User: The target is an SHSP domain-containing protein from Fomitopsidaceae, possibly just one domain of it. How does the starting nanobody sit on it?

Target: MFMQRSSEQYTFCARVPKGLSTEMVTVYVKRGCRLAVVADAWHLEHDAHCKWEIGFTPGDVNLSAVHVLLDASGNLTLNVPRRGLVSEEHALPTFL

Starting nanobody: QVQLQESGGGLVQAGGSLRLSCAASGSISSINNRGWYRQAPGKEREFVAAINSNGGTLYADSVKGRFTISRDNAKNTVYLQMNSLKPEDTAVYYCAVKLLDERGTRYWGQGTQVTVSS

Predicted complex (target, then binder):
């Protein structure tokens, strides 16, 4: 999973197996300002199960406004809006 | 361990409707995906419908517009509303749960028979 950041948002990108759709991506917020993303292929003979967990600095992001897209080529994009309340020097997302 | 119990199967005339239920019990995390599969005699098990914990749904092309999957999280139960049934829908219907932990473990029910007469 790759990250790009701007003053307005973090963008996370990952590759997932073909045959998944956006409806098969589950995003949920965990305690401690963490975000879990699961891409799971329920209909394939060989199960595809991809999970990422990302920790954010408290106050840096709006976890209620996360947006996820999965295109037909298997490119998963996760956009996490920033609040602008944390300096860039201290705003470092952690992959867990 | 997860236990799944299907119910609601039976014999119905073509064009009719049935509603399948699948109650889950045991050690289930709150974040899980649920699904229905079916297997006709002499055929491989095939995907029918699935629903994720966010309410996203996916249907096999053969059932789109006729079947509706839904879930009641308070009862830990998933439903399959089957309308406009055809003889080709005759099969044993299995429910499944897939836990969204690191292993992605899938559990199966014992199945319920659906028979559609012409």
């Amino acid at each position: 999973m790759f990250m790009q950041r701007s003053s307005e948002q973090y963008t996370f990108c990952a590759r997932v197996p073909k045959g998944l759709s956006t409806e098969m991506v589950t995003v949920y917020v965990k305690r401690g300002c963490r975000l879990a993303v699961v891409a799971d292929a329920w209909h394939l003979e060989h199960d595809a199960h991809c999970k990422w967990e990302i920790g954010f600095t408290p106050g840096d992001v709006n976890l209620s406004a996360v947006h996820v897209l999965l295109d037909a080529s298997g490119n998963l994009t996760l956009n996490v809006p920033r609040r602008g309340l944390v300096s860039e020097e201290h705003a470092l997302p952690t992959f867990l | 361990q997860v236990q799944l119990q299907e119910s609601g199967g039976g014999l119905v005339q073509a064009g009719g409707s049935l509603r399948l239920s699948c109650a889950a019990s045991g050690s289930i995390s709150s974040i899980n995906n649920r699904g229905w599969y079916r297997q006709a005699p002499g055929k491989e098990r095939e995907f029918v419908a699935a629903i994720n914990s966010n309410g996203g749904t996916l249907y096999a092309d053969s059932v789109k517009g006729r079947f509706t999957i839904s879930r009641d999280n308070a009862k830990n139960t998933v439903y399959l509303q089957m309308n406009s049934l055809k003889p080709e829908d005759t099969a044993v219907y299995y429910c499944a749960v897939k836990l969204l932990d690191e292993r992605g473990t899938r559990y199966w029910g014992q199945g319920t028979q659906v028979t559609v007469s012409s």

Model: The calculation finds no reliable placement for it. All structures and binding outcomes here are computer predictions, not measurements. Residues are numbered sequentially along each chain, without an antibody numbering scheme.

User: What does mutating the nanobody's arginine 34 to tyrosine do?

Model: The prediction is essentially unchanged. With either residue at this CDR1 position, the binder has no settled pose. The starting design remains the template, the best design so far, on which the next variant is built.

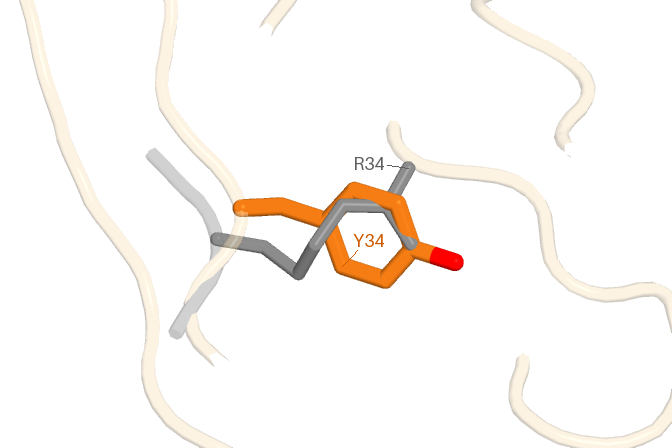
Arginine 34 to tyrosine, with the old side chain gray and the new one orange; target residues, blue in close-ups, are too distant to appear. These views use one predicted model apiece and draw its polar contacts as dashes; a bond that most other predictions lack is treated as absent in the text.

User: And asparagine 54 to tryptophan, in CDR2?

Model: The calculation is about neutral, so the template stays. Tryptophan offers a large surface to bury, but the placement remains uncertain.

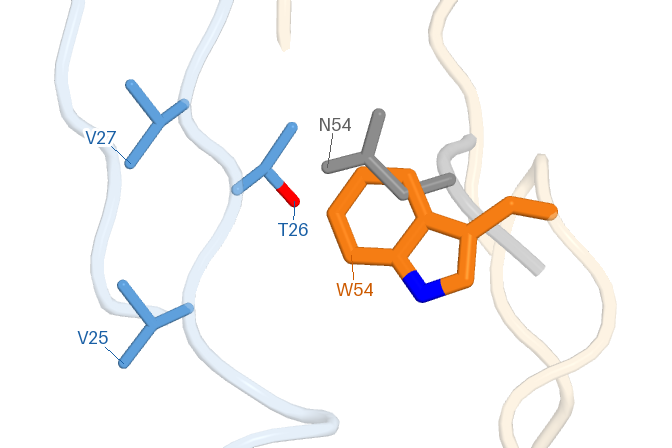
Asparagine 54 to tryptophan, with target Val25, Thr26 and Val27.

User: What about isoleucine 51 to proline, also in CDR2?

Model: That is a predicted loss. Proline restricts the backbone and might distort CDR2, but neither design has dependable contacts to explain the result.

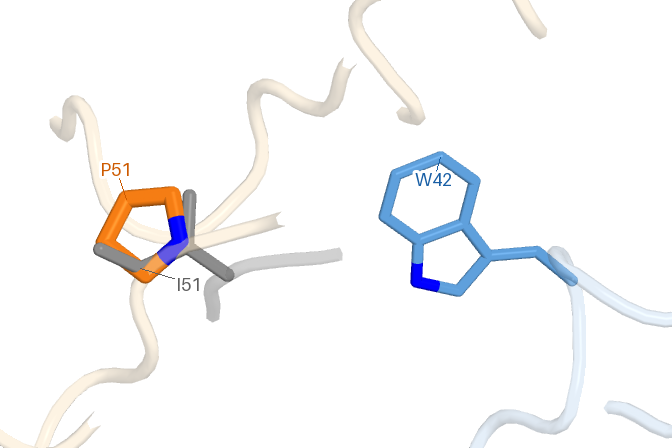
Isoleucine 51 to proline, with target Trp42.

User: How does aspartate 101 to glutamate, in CDR3, fare?

Model: It gives a predicted gain and becomes the template. The binder now takes a defined pose, with Glu101 against target Tyr28. The extra methylene may help it reach the ring while keeping the same charge.

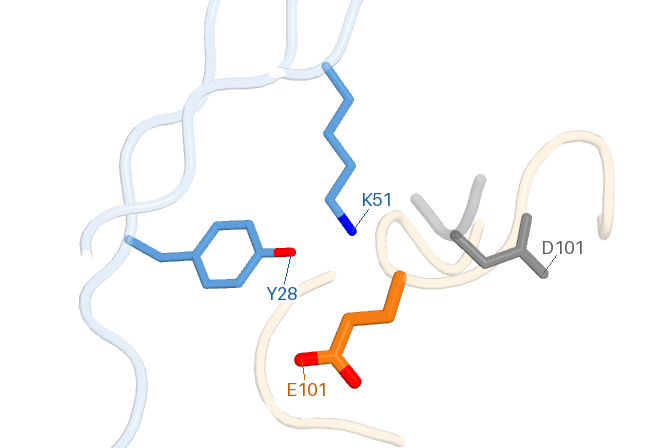
Aspartate 101 to glutamate, with target Tyr28 and Lys51.

User: What happens with asparagine 52 to valine, in CDR2?

Model: The calculation disfavors it. Asn52 hydrogen-bonds to target Thr26 and the backbone of target Glu23 and Val25. Valine's side chain cannot make these bonds, which may be why the pose becomes uncertain.

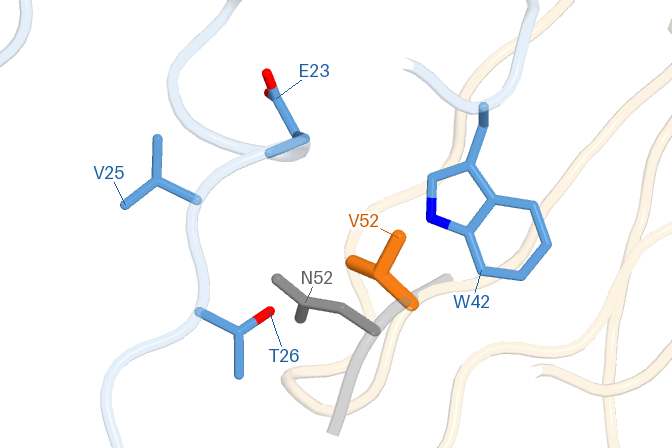
Asparagine 52 to valine, with target Glu23, Val25, Thr26 and Trp42.

User: And isoleucine 51 to leucine with asparagine 52 to lysine?

Model: The predicted loss is large. Ile51 has no consistent target contact, whereas Asn52 makes those hydrogen bonds, and the variant has no clear placement. Lysine may be too long to replace asparagine, though the two mutations cannot be judged separately.

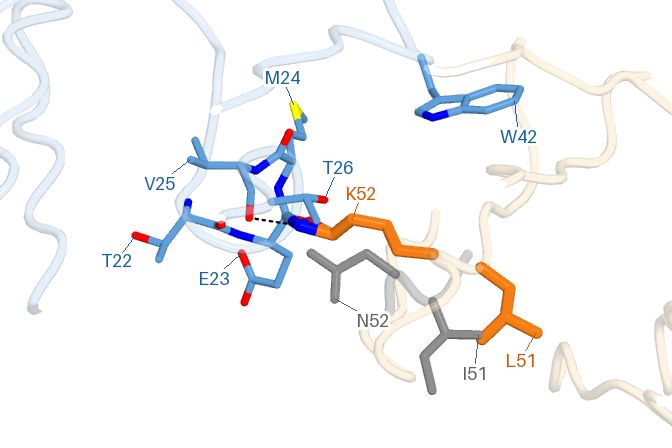
Asparagine 52 to lysine and isoleucine 51 to leucine, with target Glu23, Met24, Val25 and Thr26.

User: What about arginine 103 to glycine, in CDR3?

Model: This variant is disfavored by the calculation. Arg103 grazes target Asp47 and His49, while glycine keeps only the faint His49 contact. Losing a positive charge near Asp47 may matter, but the evidence is thin.

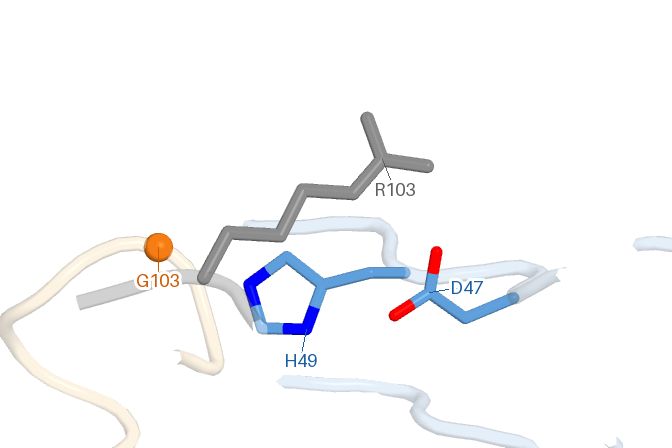
Arginine 103 to glycine, with target Asp47 and His49.

User: Suppose we combine asparagine 33 to serine, arginine 34 to tyrosine, serine 53 to phenylalanine and lysine 98 to arginine?

Model: The calculation favors the set, and all four enter the template. In CDR1, Ser33 lies against target Trp42 as asparagine does, but adds hydrogen bonds to it and to target Asp40. Tyr34 brushes Trp42, where arginine has no steady contact, and CDR2's Phe53, like serine, only skims target Thr26. In CDR3, Arg98 keeps lysine's salt bridge to Asp40, loses the one to target Asp47 and gains contact with Trp42.

Elsewhere, binder Asn32 gains hydrogen bonds to Thr26 and Asp40, and binder Asn52 meets target Met24, while binder Ile31, Asn52 and Asn54 give up some contacts. A better fit around Asp40 and Trp42 is plausible, but no single mutation can be credited.

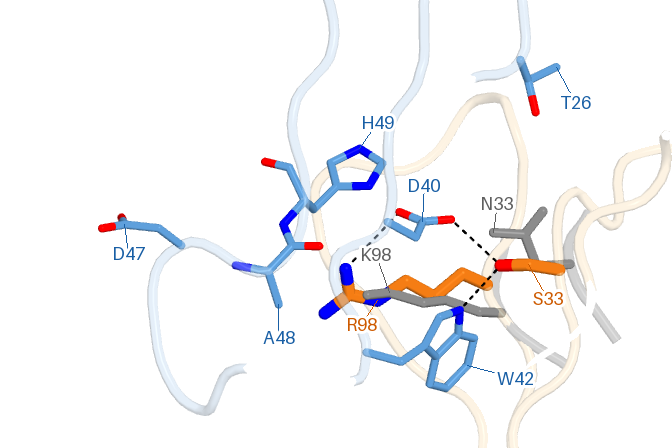
Lysine 98 to arginine and asparagine 33 to serine, with target Thr26, Asp40, Trp42 and Asp47.

User: What does asparagine 32 to phenylalanine do in CDR1?

Model: It brings a large predicted loss. Asn32 links target Thr26 and Asp40 through hydrogen bonds, and with phenylalanine no reliable pose remains. A bulky nonpolar ring probably suits this polar spot poorly.

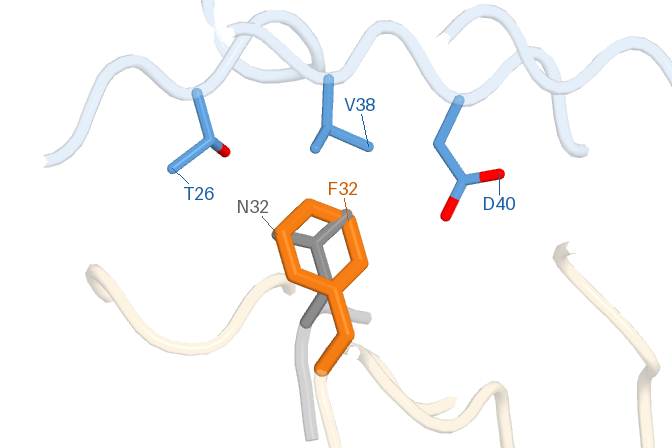
Asparagine 32 to phenylalanine, with target Thr26, Val38 and Asp40.

User: And glutamate 102 to tyrosine, in CDR3?

Model: The result is a predicted loss. Glu102 has a backbone hydrogen bond to target His49, while tyrosine makes no lasting contact. Since the bond involves backbone, the side chain may act indirectly through loop shape.

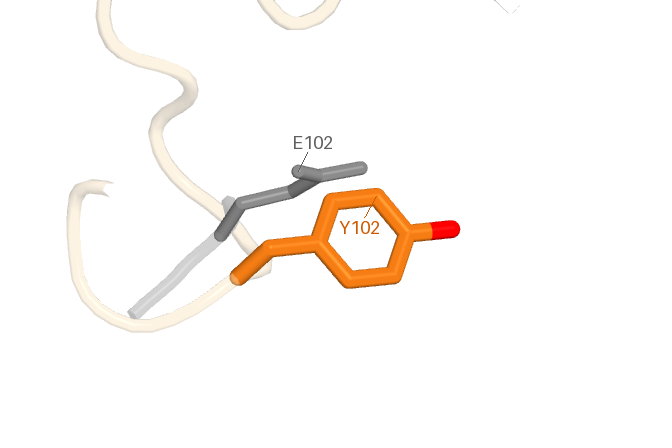
Glutamate 102 to tyrosine, with no target residue near enough to show.

User: How about serine 33 to proline, glycine 56 to valine, leucine 58 to isoleucine and glutamate 102 to leucine?

Model: Together they are disfavored by the calculation. The pose shifts: in CDR2, Val56 and Ile58 rest against target Glu23, and position 58 trades target Met24 for Trp42 while keeping His43. Pro33 still meets Trp42 but lacks serine's hydrogen bonds, and Leu102 loses the bond to target His49. Binder Asn32 and Tyr37 lose hydrogen bonds too. The added packing apparently fails to compensate.

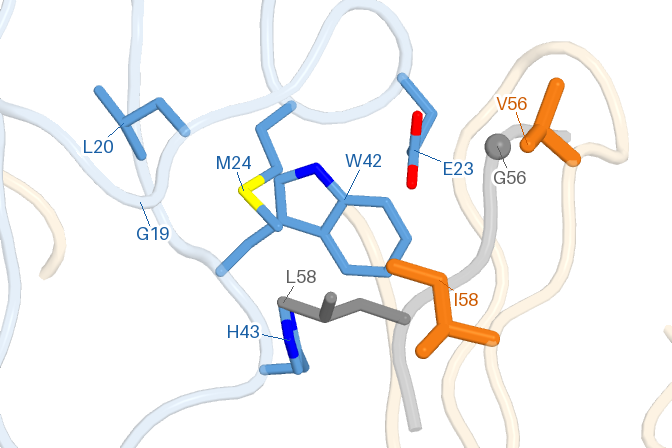
Leucine 58 to isoleucine and glycine 56 to valine, with target Glu23, Met24, Trp42 and His43.

User: What does arginine 103 to glycine do on the current template?

Model: Here it is a predicted gain and is carried forward. Either residue only grazes target His49, but the backbone hydrogen bond to His49 moves from binder Glu102 to Gly104. Binder Glu101 also settles against target Tyr28, while binder Leu58 leaves target Met24. Glycine may let CDR3 rearrange in a way that helps only alongside the four mutations adopted since its earlier loss.

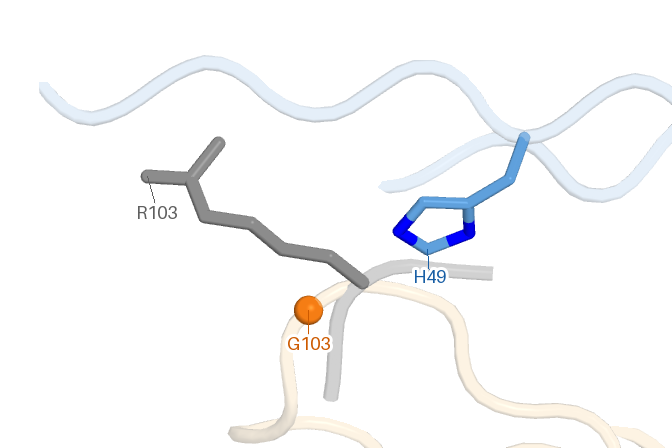
Arginine 103 to glycine, with target His49.

User: And serine 33 to tyrosine, asparagine 54 to leucine, leucine 100 to phenylalanine and glycine 103 to asparagine?

Model: The calculation strongly disfavors this variant. In the template, Ser33 hydrogen-bonds to target Asp40 and Trp42, Asn54 bonds to the backbone of target Glu23 and Val25, and CDR3's Leu100 lies across target Thr26 and Tyr28. Gly103 makes little contact. The variant has no dependable pose, perhaps through crowding and lost hydrogen bonds, with no single cause identifiable.

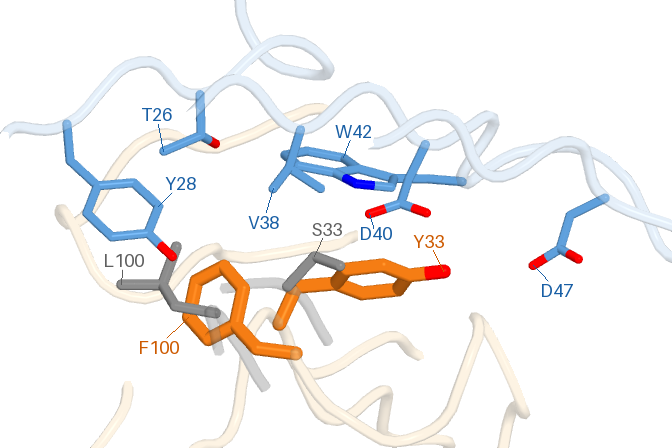
Leucine 100 to phenylalanine and serine 33 to tyrosine, with target Thr26, Tyr28, Asp40 and Trp42.

User: What about glycine 104 to glutamate, in CDR3?

Model: A large predicted loss follows. Glu104 leans on target His49, and the backbone hydrogen bond passes to binder Gly103. Binder Leu58 regains target Met24, but Leu100 loses target Thr26, and Glu101 leaves target Tyr28 and approaches target Glu53. Lost packing and repulsion between those glutamates may both contribute.

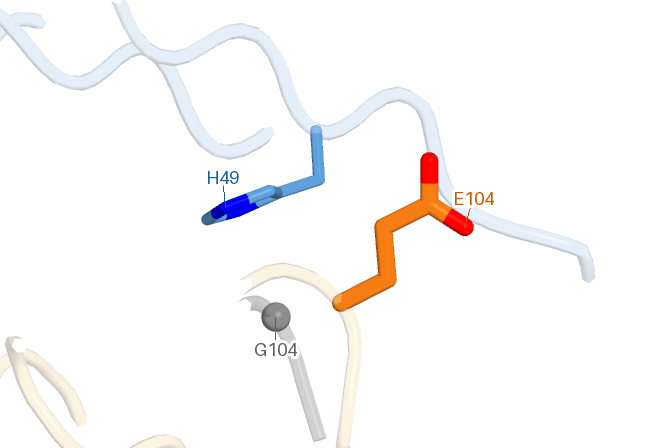
Glycine 104 to glutamate, with target His49.

User: How do tyrosine 34 to phenylalanine and leucine 100 to phenylalanine fare together?

Model: They are heavily disfavored by the calculation. Tyr34 only brushes target Trp42, whereas Leu100 contacts target Thr26 and Tyr28, with a backbone hydrogen bond to the latter. The pose becomes unreliable, as in the other Phe100 variant. That suggests the ring fits poorly, although neither variant isolates it.

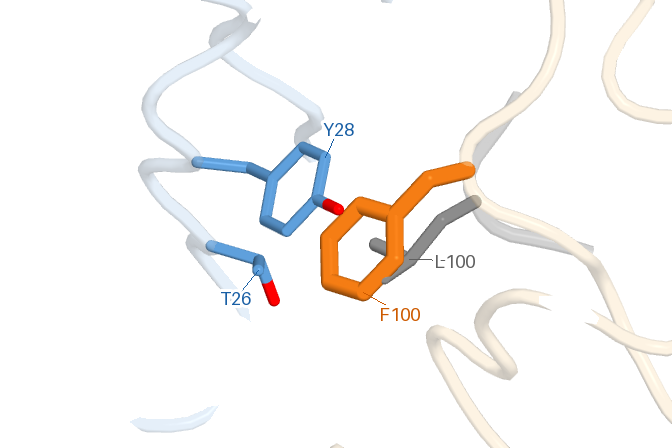
Leucine 100 to phenylalanine, with target Thr26 and Tyr28.

User: And leucine 100 to aspartate?

Model: This is a large predicted loss. Asp100 hydrogen-bonds to target Tyr28 and forms a salt bridge and backbone hydrogen bond with target Lys51. However, leucine's packing disappears, along with binder Asn32's hydrogen bonds and Ser33's bond to target Trp42. The new polar contacts seem a poor trade for leucine's nonpolar fit.

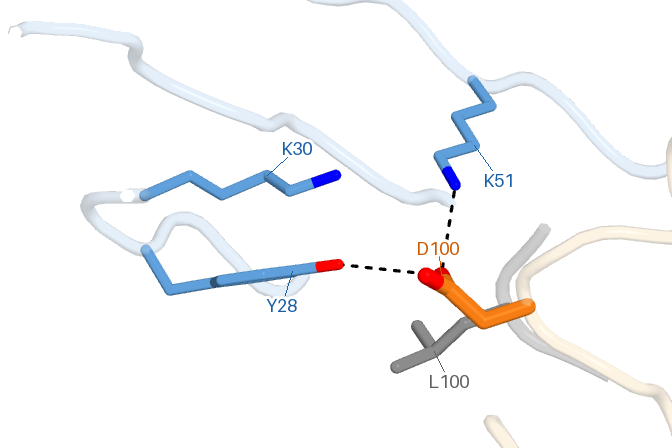
Leucine 100 to aspartate, with the old binder overlaid on the new pose, beside target Tyr28, Lys30 and Lys51.

User: What about glutamate 102 to aspartate with glycine 104 to glutamate?

Model: The pair is favored by the calculation and becomes the template. Glu102 skims target His49 and Lys51, while Asp102 has no steady contact and Glu104 now skims both. The backbone hydrogen bond to His49 passes from binder position 104 to Gly103, and binder Arg98 loses its salt bridge to target Asp40. These contacts do not explain the gain. Since Glu104 alone is a large predicted loss, its effect evidently depends on position 102.

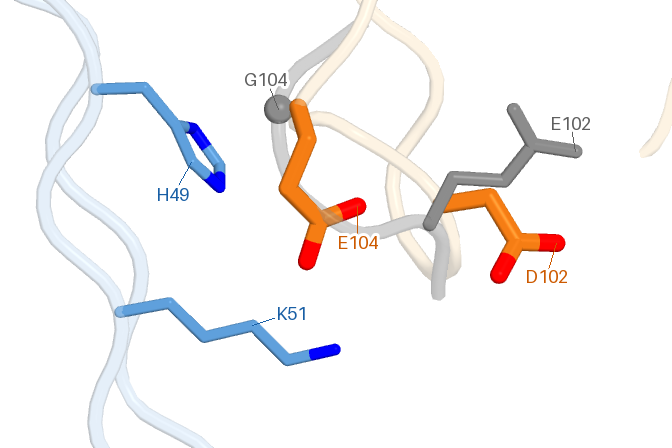
Glycine 104 to glutamate and glutamate 102 to aspartate, with target His49 and Lys51.

User: And asparagine 32 to phenylalanine with asparagine 52 to aspartate?

Model: The calculation predicts a large loss. Both asparagines hydrogen-bond to target Thr26, with Asn32 also reaching target Asp40 and Asn52 the backbone of target Glu23. The variant has no settled placement. Phe32 alone is strongly disfavored on an earlier template, so aspartate's share is unclear.

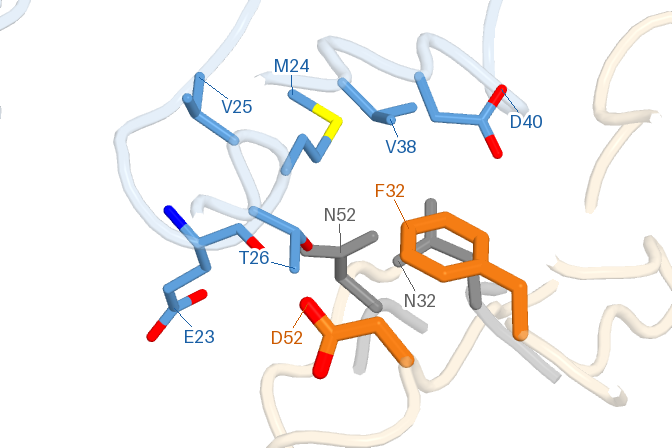
Asparagine 32 to phenylalanine and asparagine 52 to aspartate, with target Glu23, Met24, Thr26 and Asp40.

User: Which design comes out best overall?

Model: It is the template carrying Ser33, Tyr34, Phe53, Arg98, Glu101, Asp102, Gly103 and Glu104. Its predicted gain over the start is large, and its modelled interface is moderately confident.

Final nanobody: QVQLQESGGGLVQAGGSLRLSCAASGSISSINSYGWYRQAPGKEREFVAAINFNGGTLYADSVKGRFTISRDNAKNTVYLQMNSLKPEDTAVYYCAVRLLEDGETRYWGQGTQVTVSS

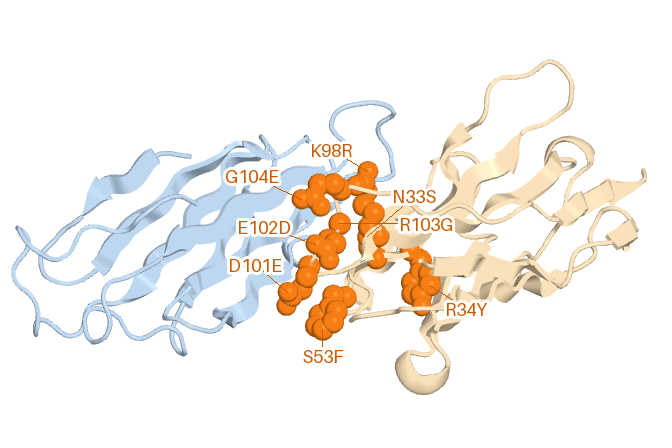
The final complex, with the target pale blue, the binder pale orange and side chains that differ from the start as orange spheres.

User: What does this target want from a binder?

Model: The predictions favor surrounding target Trp42, here with binder Ser33, Ala50, Ala96, Arg98 and Arg106 and the framework aromatics Tyr37 and Phe47. Beside it, they favor compact hydrogen-bonding side chains: Asn32 for target Thr26 and Asp40, Ser33 for Asp40 and Trp42, and Asn52 for Thr26 and the target's Glu23 backbone.

Nonpolar contacts flank these bonds, with Leu100 on target Thr26 and Tyr28, Phe53 on Thr26, and Leu58 on target Met24 and His43. Binder Glu101 and Gly103 add backbone hydrogen bonds to target Lys51 and His49 respectively, and framework Arg45 pairs with target Glu45.

The predictions argue against a bulky ring at binder position 32, replacing Asn52, proline at 51, and aspartate or probably phenylalanine at 100. At positions 102 to 104, they favor particular combinations, since the same mutation can be a gain or a loss depending on the rest of the binder.